The target was a NUDIX hydrolase from Actinomyces, possibly a single domain of the full protein. Its site combined loops with short stretches of helix and strand, offering a nanobody hydrophobic side chains, charged groups and exposed backbone.

Target: MSAHNWPRDAEGIPHRRAARVILFDEEDRVLLVRGHDADNPERSWWFTVGGGIEDGENARQCASRELFEETGIRLAPELLIGPIARRRAVFDFETVLARQDEEIFYARTHRQQLSDSRWTEEEQRVIDEYRWWDIHDFEAQSNDYEFYPTQLIELIRVCLDGWDGRTLVVE

Starting nanobody: QVQLVESGGGLVQAGGSLRLSCAASGFTSSYGIMAWYRQAPGKEREWVAAIHLYDGSTKYADSVKGRFTISRDNAKNTVYLQMNSLKPEDTAVYYCYVQGRRVYWGQGTQVTVSA

Predicted structure:
Amino acid sequence: MSAHNWPRDAEGIPHRRAARVILFDEEDRVLLVRGHDADNPERSWWFTVGGGIEDGENARQCASRELFEETGIRLAPELLIGPIARRRAVFDFETVLARQDEEIFYARTHRQQLSDSRWTEEEQRVIDEYRWWDIHDFEAQSNDYEFYPTQLIELIRVCLDGWDGRTLVVE
Amino acid sequence: QVQLVESGGGLVQAGGSLRLSCAASGFTSSYGIMAWYRQAPGKEREWVAAIHLYDGSTKYADSVKGRFTISRDNAKNTVYLQMNSLKPEDTAVYYCYVQGRRVYWGQGTQVTVSA
């Protein structure tokens, strides 16, 4: 992953707004993405579907658009639940420090074949795989992986238990 | 076992009104989303309106804003779609949709709007 083209804040640090989706299938598996640092391919981590908010769209529209672009799954923005969390992320990439303000939503769908036909050139370079994880398997192996947000497993449990309407702050 | 049963469809002249109902038997969640989709012949199924169950907030597709109202009877686990100022282009099969622990679809009810 890289932030070379992001707008820069007053400190000169790349800084963008983003939206994310924690997506579940009918068997309560969660769709996660594994990607690597563009400048250090040996460093990889798991994270959620999503990306940068574009001009003229809100966070829900962004999350819906990114889900479609990354996976081929169509889900109206209005059918995303949340935001269940907000995150002020600091990315310590190999060659750049970057900031991302995220809004995180969740939704349920049926399990379906994913499409990479709309991936950007950057996504093709840094994304390693998409996987529908059983959460118990992911949690049992979580010490073996870097993943974000650091409260990802807690957020997944909030979703599975039924979100109570309170937006959490996560890292 | 969740089952969604739509009712209230029918034939109506343009400018008229209909009220659709969707009874969600077996659904016990107080969270998630209830919504309506529709599908005209030869078209993809499209989202129409949604109500978020936690806070009761409502959302509408641009094509129906100001004409359709989604609501819920909390006691009966039933969602309604009040459709006013109907147009021929509103002709479609209307489907109830629930996003709770899983996604559920109803069987659909036909709405036909004649010129």

Residues are numbered sequentially along each chain, not by an antibody scheme. At the start, the nanobody's framework, CDR1 and CDR2 met the target around E78, L79 and I81, while CDR1 and CDR2 also reached the loop from G162 to G165. CDR3 lay along target R108. All structures and binding effects here, however plausible, were computed rather than measured.

## Variant 1: Y31→N

When Y31→N was introduced into CDR1, predicted binding held steady. The tyrosine had rested against target G162, whereas asparagine hydrogen-bonded to the backbone of target W163. The polar contact may have compensated for the lost ring, and the starting sequence remained the working design.

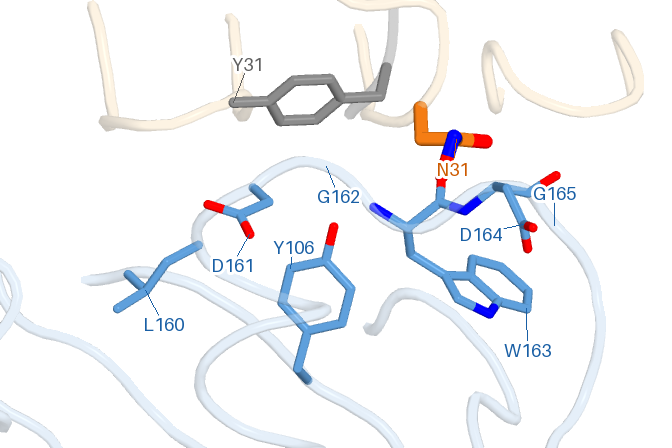
Y31→N near target G162 and W163, with the old side chain gray, the new one orange and target residues blue. Only one of the repeated predictions is pictured each time, with dashes for its possible hydrogen bonds; some don't hold up in repeat predictions, and the text doesn't count them.

## Variant 2: Y54→K

Per the model, Y54→K in CDR2 probably lowered affinity sharply. Tyrosine had lain against target D164 and G165 and hydrogen-bonded to the D164 backbone. With lysine, no reliable pose emerged, suggesting that a flexible, charged chain suited this loop poorly despite the nearby aspartate. The swap was dropped.

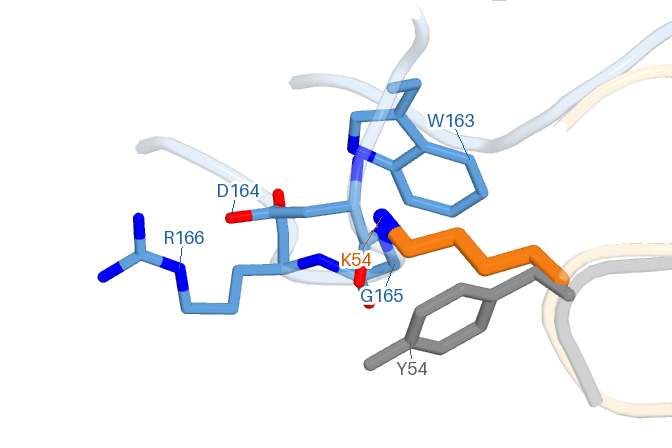
Y54→K laid onto the earlier design's pose, beside target W163, D164 and G165.

## Variant 3: Y31→F

The Y31→F variant was a stronger predicted binder and became the working design. Both rings sat against target G162, where the absence of a side chain lets a flat group approach the backbone. Shedding the hydroxyl may have made the ring easier to bury, although the contact itself was unchanged.

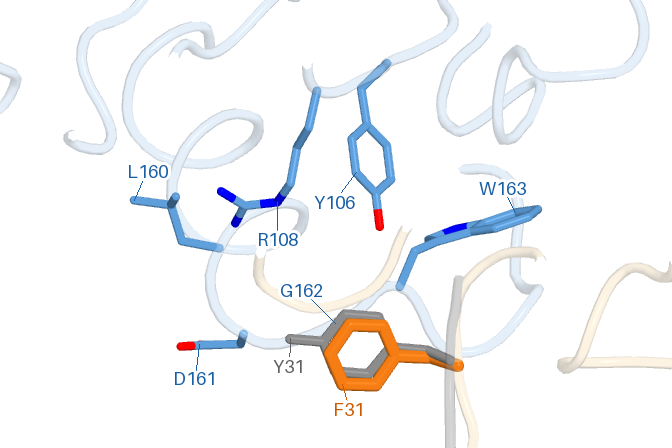
Y31→F beside target D161, G162 and W163.

## Variant 4: R102→K

With R102→K in CDR3, modelled binding improved. In the working design, arginine only grazed target E26 and R108, while lysine hydrogen-bonded to the E26 backbone. The smaller charged tip may have fitted better here, though arginine had made that bond in the starting design. Lysine was carried forward.

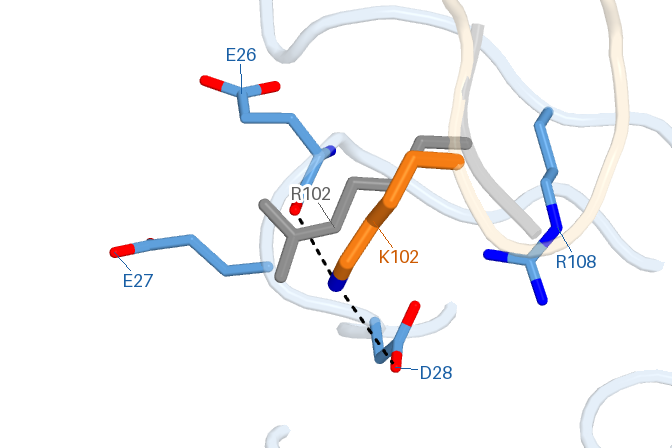
R102→K near target E26, D28 and R108.

## Variant 5: Y97→F

The model indicated that Y97→F in CDR3 greatly reduced affinity. Tyrosine had touched target L79 at the start and only brushed target R108 in the working design, yet phenylalanine left no dependable pose. These contacts did not explain why the hydroxyl should matter so much. Tyrosine stayed.

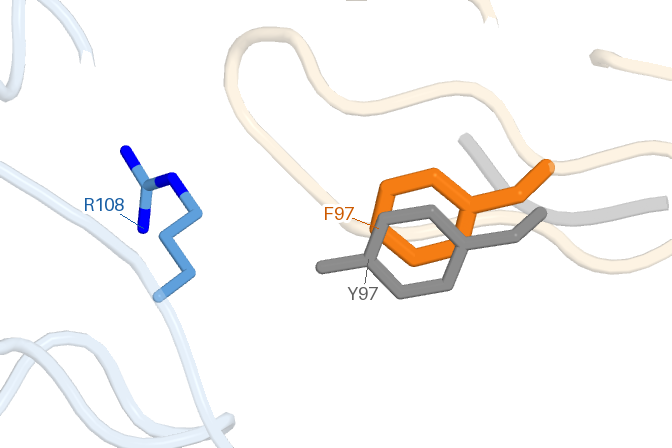
Y97→F beside target R108.

## Variant 6: Y54→T and R101→K

Combining Y54→T in CDR2 with R101→K in CDR3 gave a far weaker predicted binder. Threonine scarcely reached the target loop where tyrosine had covered W163 and G165. Lysine kept the main-chain hydrogen bond to target R108 but lost arginine's bond to the target L160 backbone, and binder K102 lost its bond to target E26. Neither swap could be blamed alone, and neither was kept.

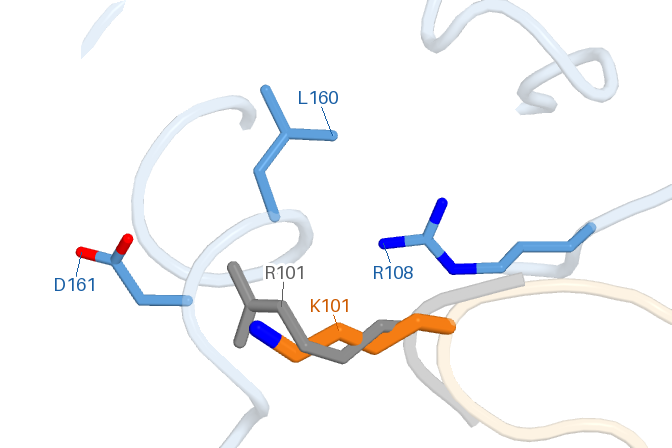
R101→K near target R108, L160 and D161.

## Variant 7: I33→T

When I33→T entered CDR1, predicted binding declined steeply. Isoleucine had nestled against target L79 and I81, and with threonine the nanobody found no convincing pose. Threonine is also branched, but its hydroxyl was probably costly to bury against these hydrophobic residues. The swap was discarded.

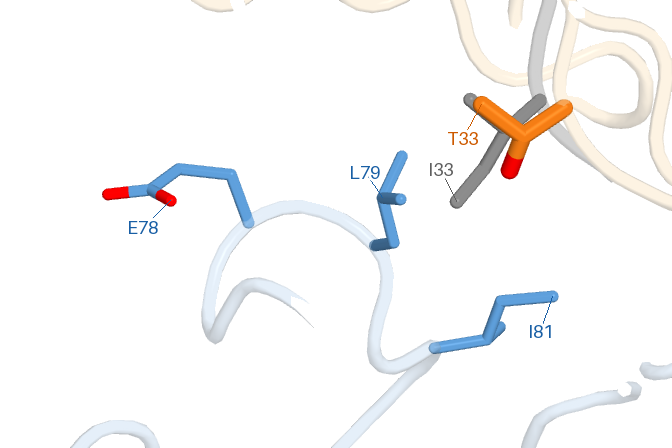
I33→T facing target E78, L79 and I81.

## Variant 8: R101→Y

According to the model, R101→Y probably boosted affinity, and it joined the working design. The main-chain hydrogen bond to target R108 survived, while the bond to the target L160 backbone disappeared. No new contact explained the gain, but removing a positive charge near R108 may have eased repulsion.

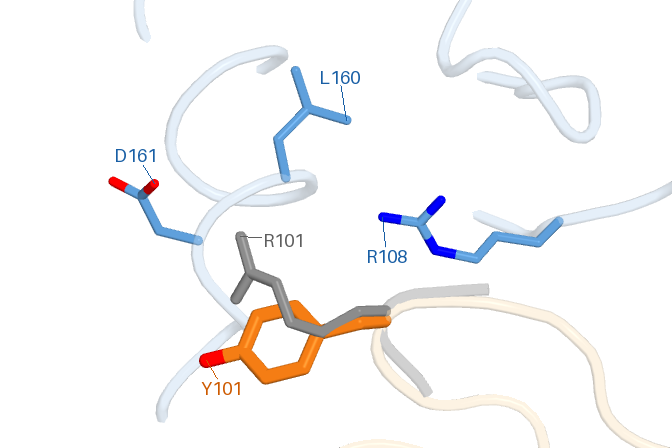
R101→Y beside target R108, L160 and D161.

## Variant 9: G100→S and Y101→K

The variant carrying G100→S and Y101→K in CDR3 was a weaker binder in the model. Both positions still hydrogen-bonded to target R108 through their main chains. Serine might have restricted the loop, or lysine might have restored repulsion, but the pairing could not separate these possibilities. Both were set aside.

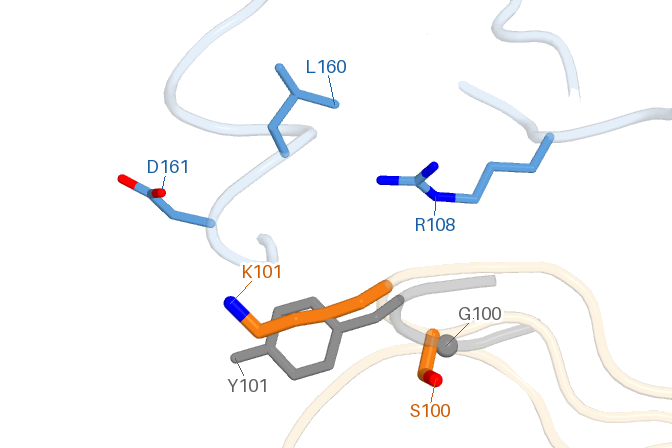
G100→S and Y101→K near target R108, L160 and D161.

## Variant 10: I33→V and Y101→D

When I33→V and Y101→D were introduced together, predicted binding improved, and both entered the working design. Valine preserved the hydrophobic contact with target L79 and I81, and aspartate kept the main-chain bond to target R108. Binder H52 gained contact with target I81 and binder V103 with target H110, although binder K102 lost a salt bridge to target D28. A closer fit or a negative charge near R108 could have helped, but neither swap was tested alone.

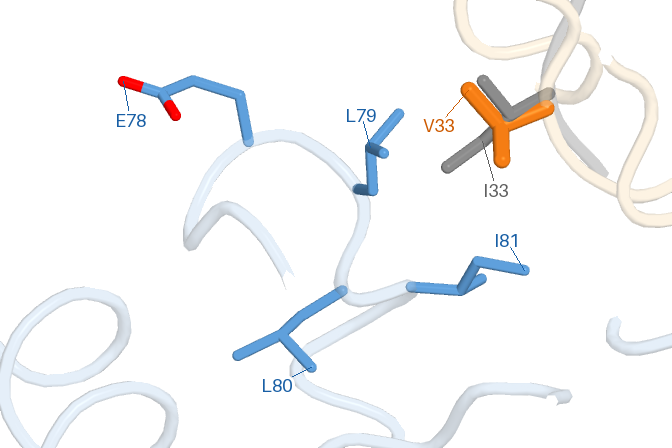
I33→V against target L79 and I81.

## Variant 11: A35→F and Y54→I

Per the model, A35→F in CDR1 together with Y54→I probably lowered affinity drastically. Alanine had only skimmed target L79, and tyrosine had rested on target W163 and G165. The variant had no trustworthy pose. A bulky ring at 35 may have crowded the interface, though isoleucine could also have contributed. Both were dropped.

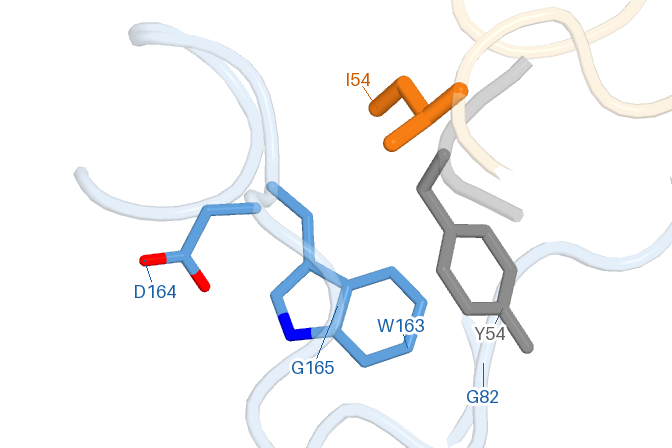
Y54→I laid onto the earlier design's pose, near target W163, D164 and G165.

## Variant 12: Y54→V

The Y54→V variant was predicted to bind about as well as the working design. Valine retained contact with target W163 and G165 and added D164. An aromatic ring therefore seemed unnecessary, since a compact nonpolar group could cover the loop. With no clear gain, tyrosine stayed.

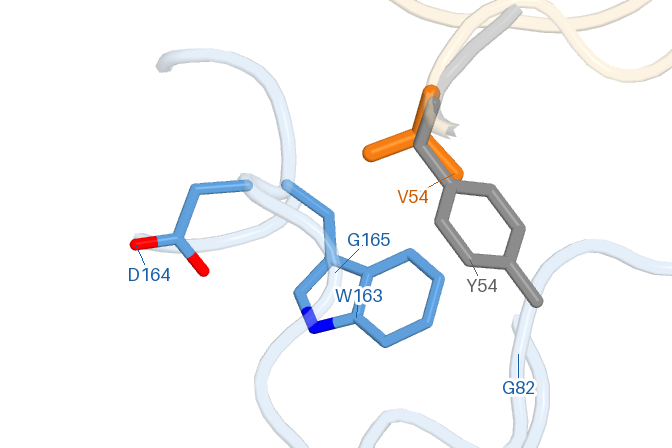
Y54→V beside target W163, D164 and G165.

## Variant 13: D101→A

With D101→A, modelled binding fell sharply. The main-chain bond to target R108 persisted, but binder H52 lost contact with target I81. The side chain at 101 thus appeared to matter, perhaps through attraction to R108 or by shaping CDR3. Charge alone could not be the whole story, since neutral tyrosine had also done well. Aspartate was retained.

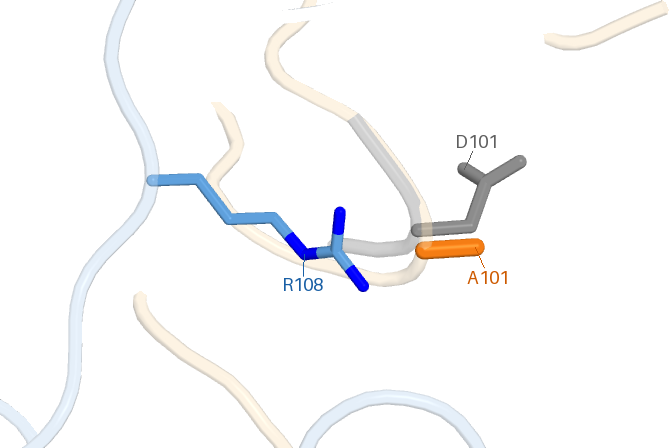
D101→A beside target R108.

## Variant 14: F31→Y and K102→R

The model suggested that F31→Y with K102→R left affinity essentially unchanged. Tyrosine sat on target G162 as phenylalanine had. Arginine hydrogen-bonded to the backbone of target E26, which lysine now only grazed. Undoing both earlier gains cost little, so their value may have depended on the surrounding sequence. The working design kept F31 and K102.

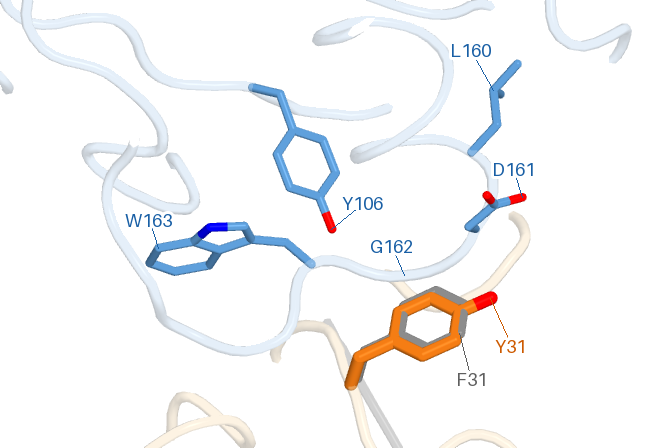
F31→Y near target D161, G162 and W163.

## Variant 15: Y54→K

Tried on the updated working design, Y54→K made a much weaker predicted binder. The pose shifted: lysine left tyrosine's place on target W163 and G165 and lay just within reach of target D28. Binder V33 and H52 both lost contact with target I81. This reinforced the inference that the loop disfavored lysine, and the swap was rejected.

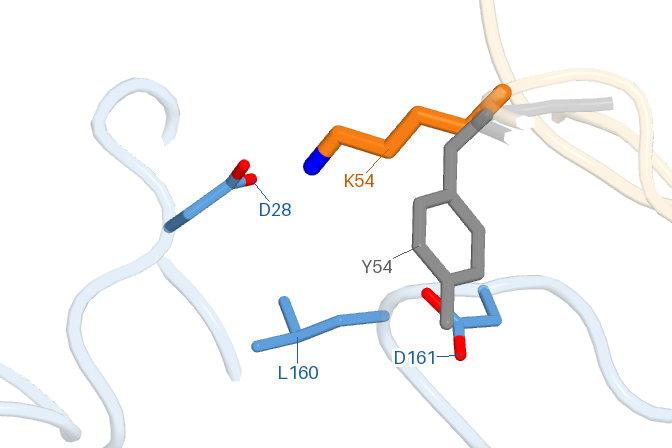
Y54→K with the old binder laid onto the new pose, near target D28, L160 and D161.

## Variant 16: V103→A

When V103→A was introduced into CDR3, predicted binding dropped steeply. Valine had fitted against target R108, T109 and H110, while alanine yielded no credible pose. A lone methyl group was probably too small to support this part of the interface. Valine stayed.

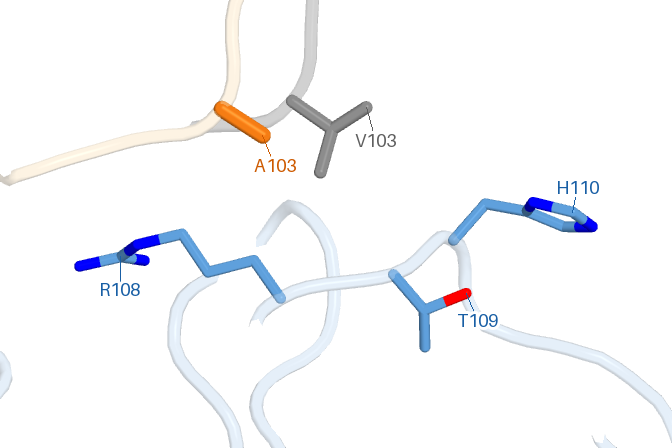
V103→A beside target R108, T109 and H110.

## What the target wanted

The best design was variant 10, carrying Y31→F, I33→V, R101→D and R102→K. It had a confidently modelled interface and was predicted to bind far better than the starting nanobody.

Final nanobody: QVQLVESGGGLVQAGGSLRLSCAASGFTSSFGVMAWYRQAPGKEREWVAAIHLYDGSTKYADSVKGRFTISRDNAKNTVYLQMNSLKPEDTAVYYCYVQGDKVYWGQGTQVTVSA

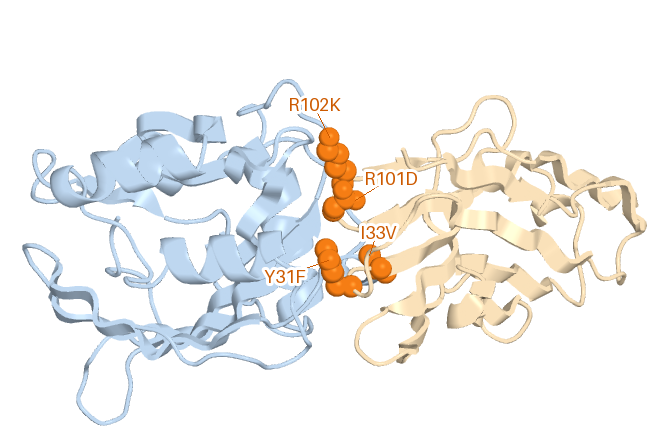
The final complex, with the target pale blue, the binder pale orange and side chains that differ from the start as orange spheres.

The predictions favored a hydrophobic center around target L79 and I81, with valine or isoleucine at binder position 33, surrounded by Y37, W47, H52 and Y97. In CDR3, binder Q99 hydrogen-bonded to the target backbone at L79 and R108, and the main chain at 100 and 101 also held R108. Aspartate or tyrosine was favored at 101, and valine at 103.

At the edges, tyrosine or valine suited binder position 54. Positions 31 and 102 were more forgiving, with phenylalanine and lysine helping in some settings. The predictions argued against threonine at 33, lysine at 54, phenylalanine at 97, and alanine at 101 or 103. Phenylalanine at 35, threonine or isoleucine at 54, serine at 100 and lysine at 101 appeared only in unfavorable pairs, so their individual effects remained uncertain.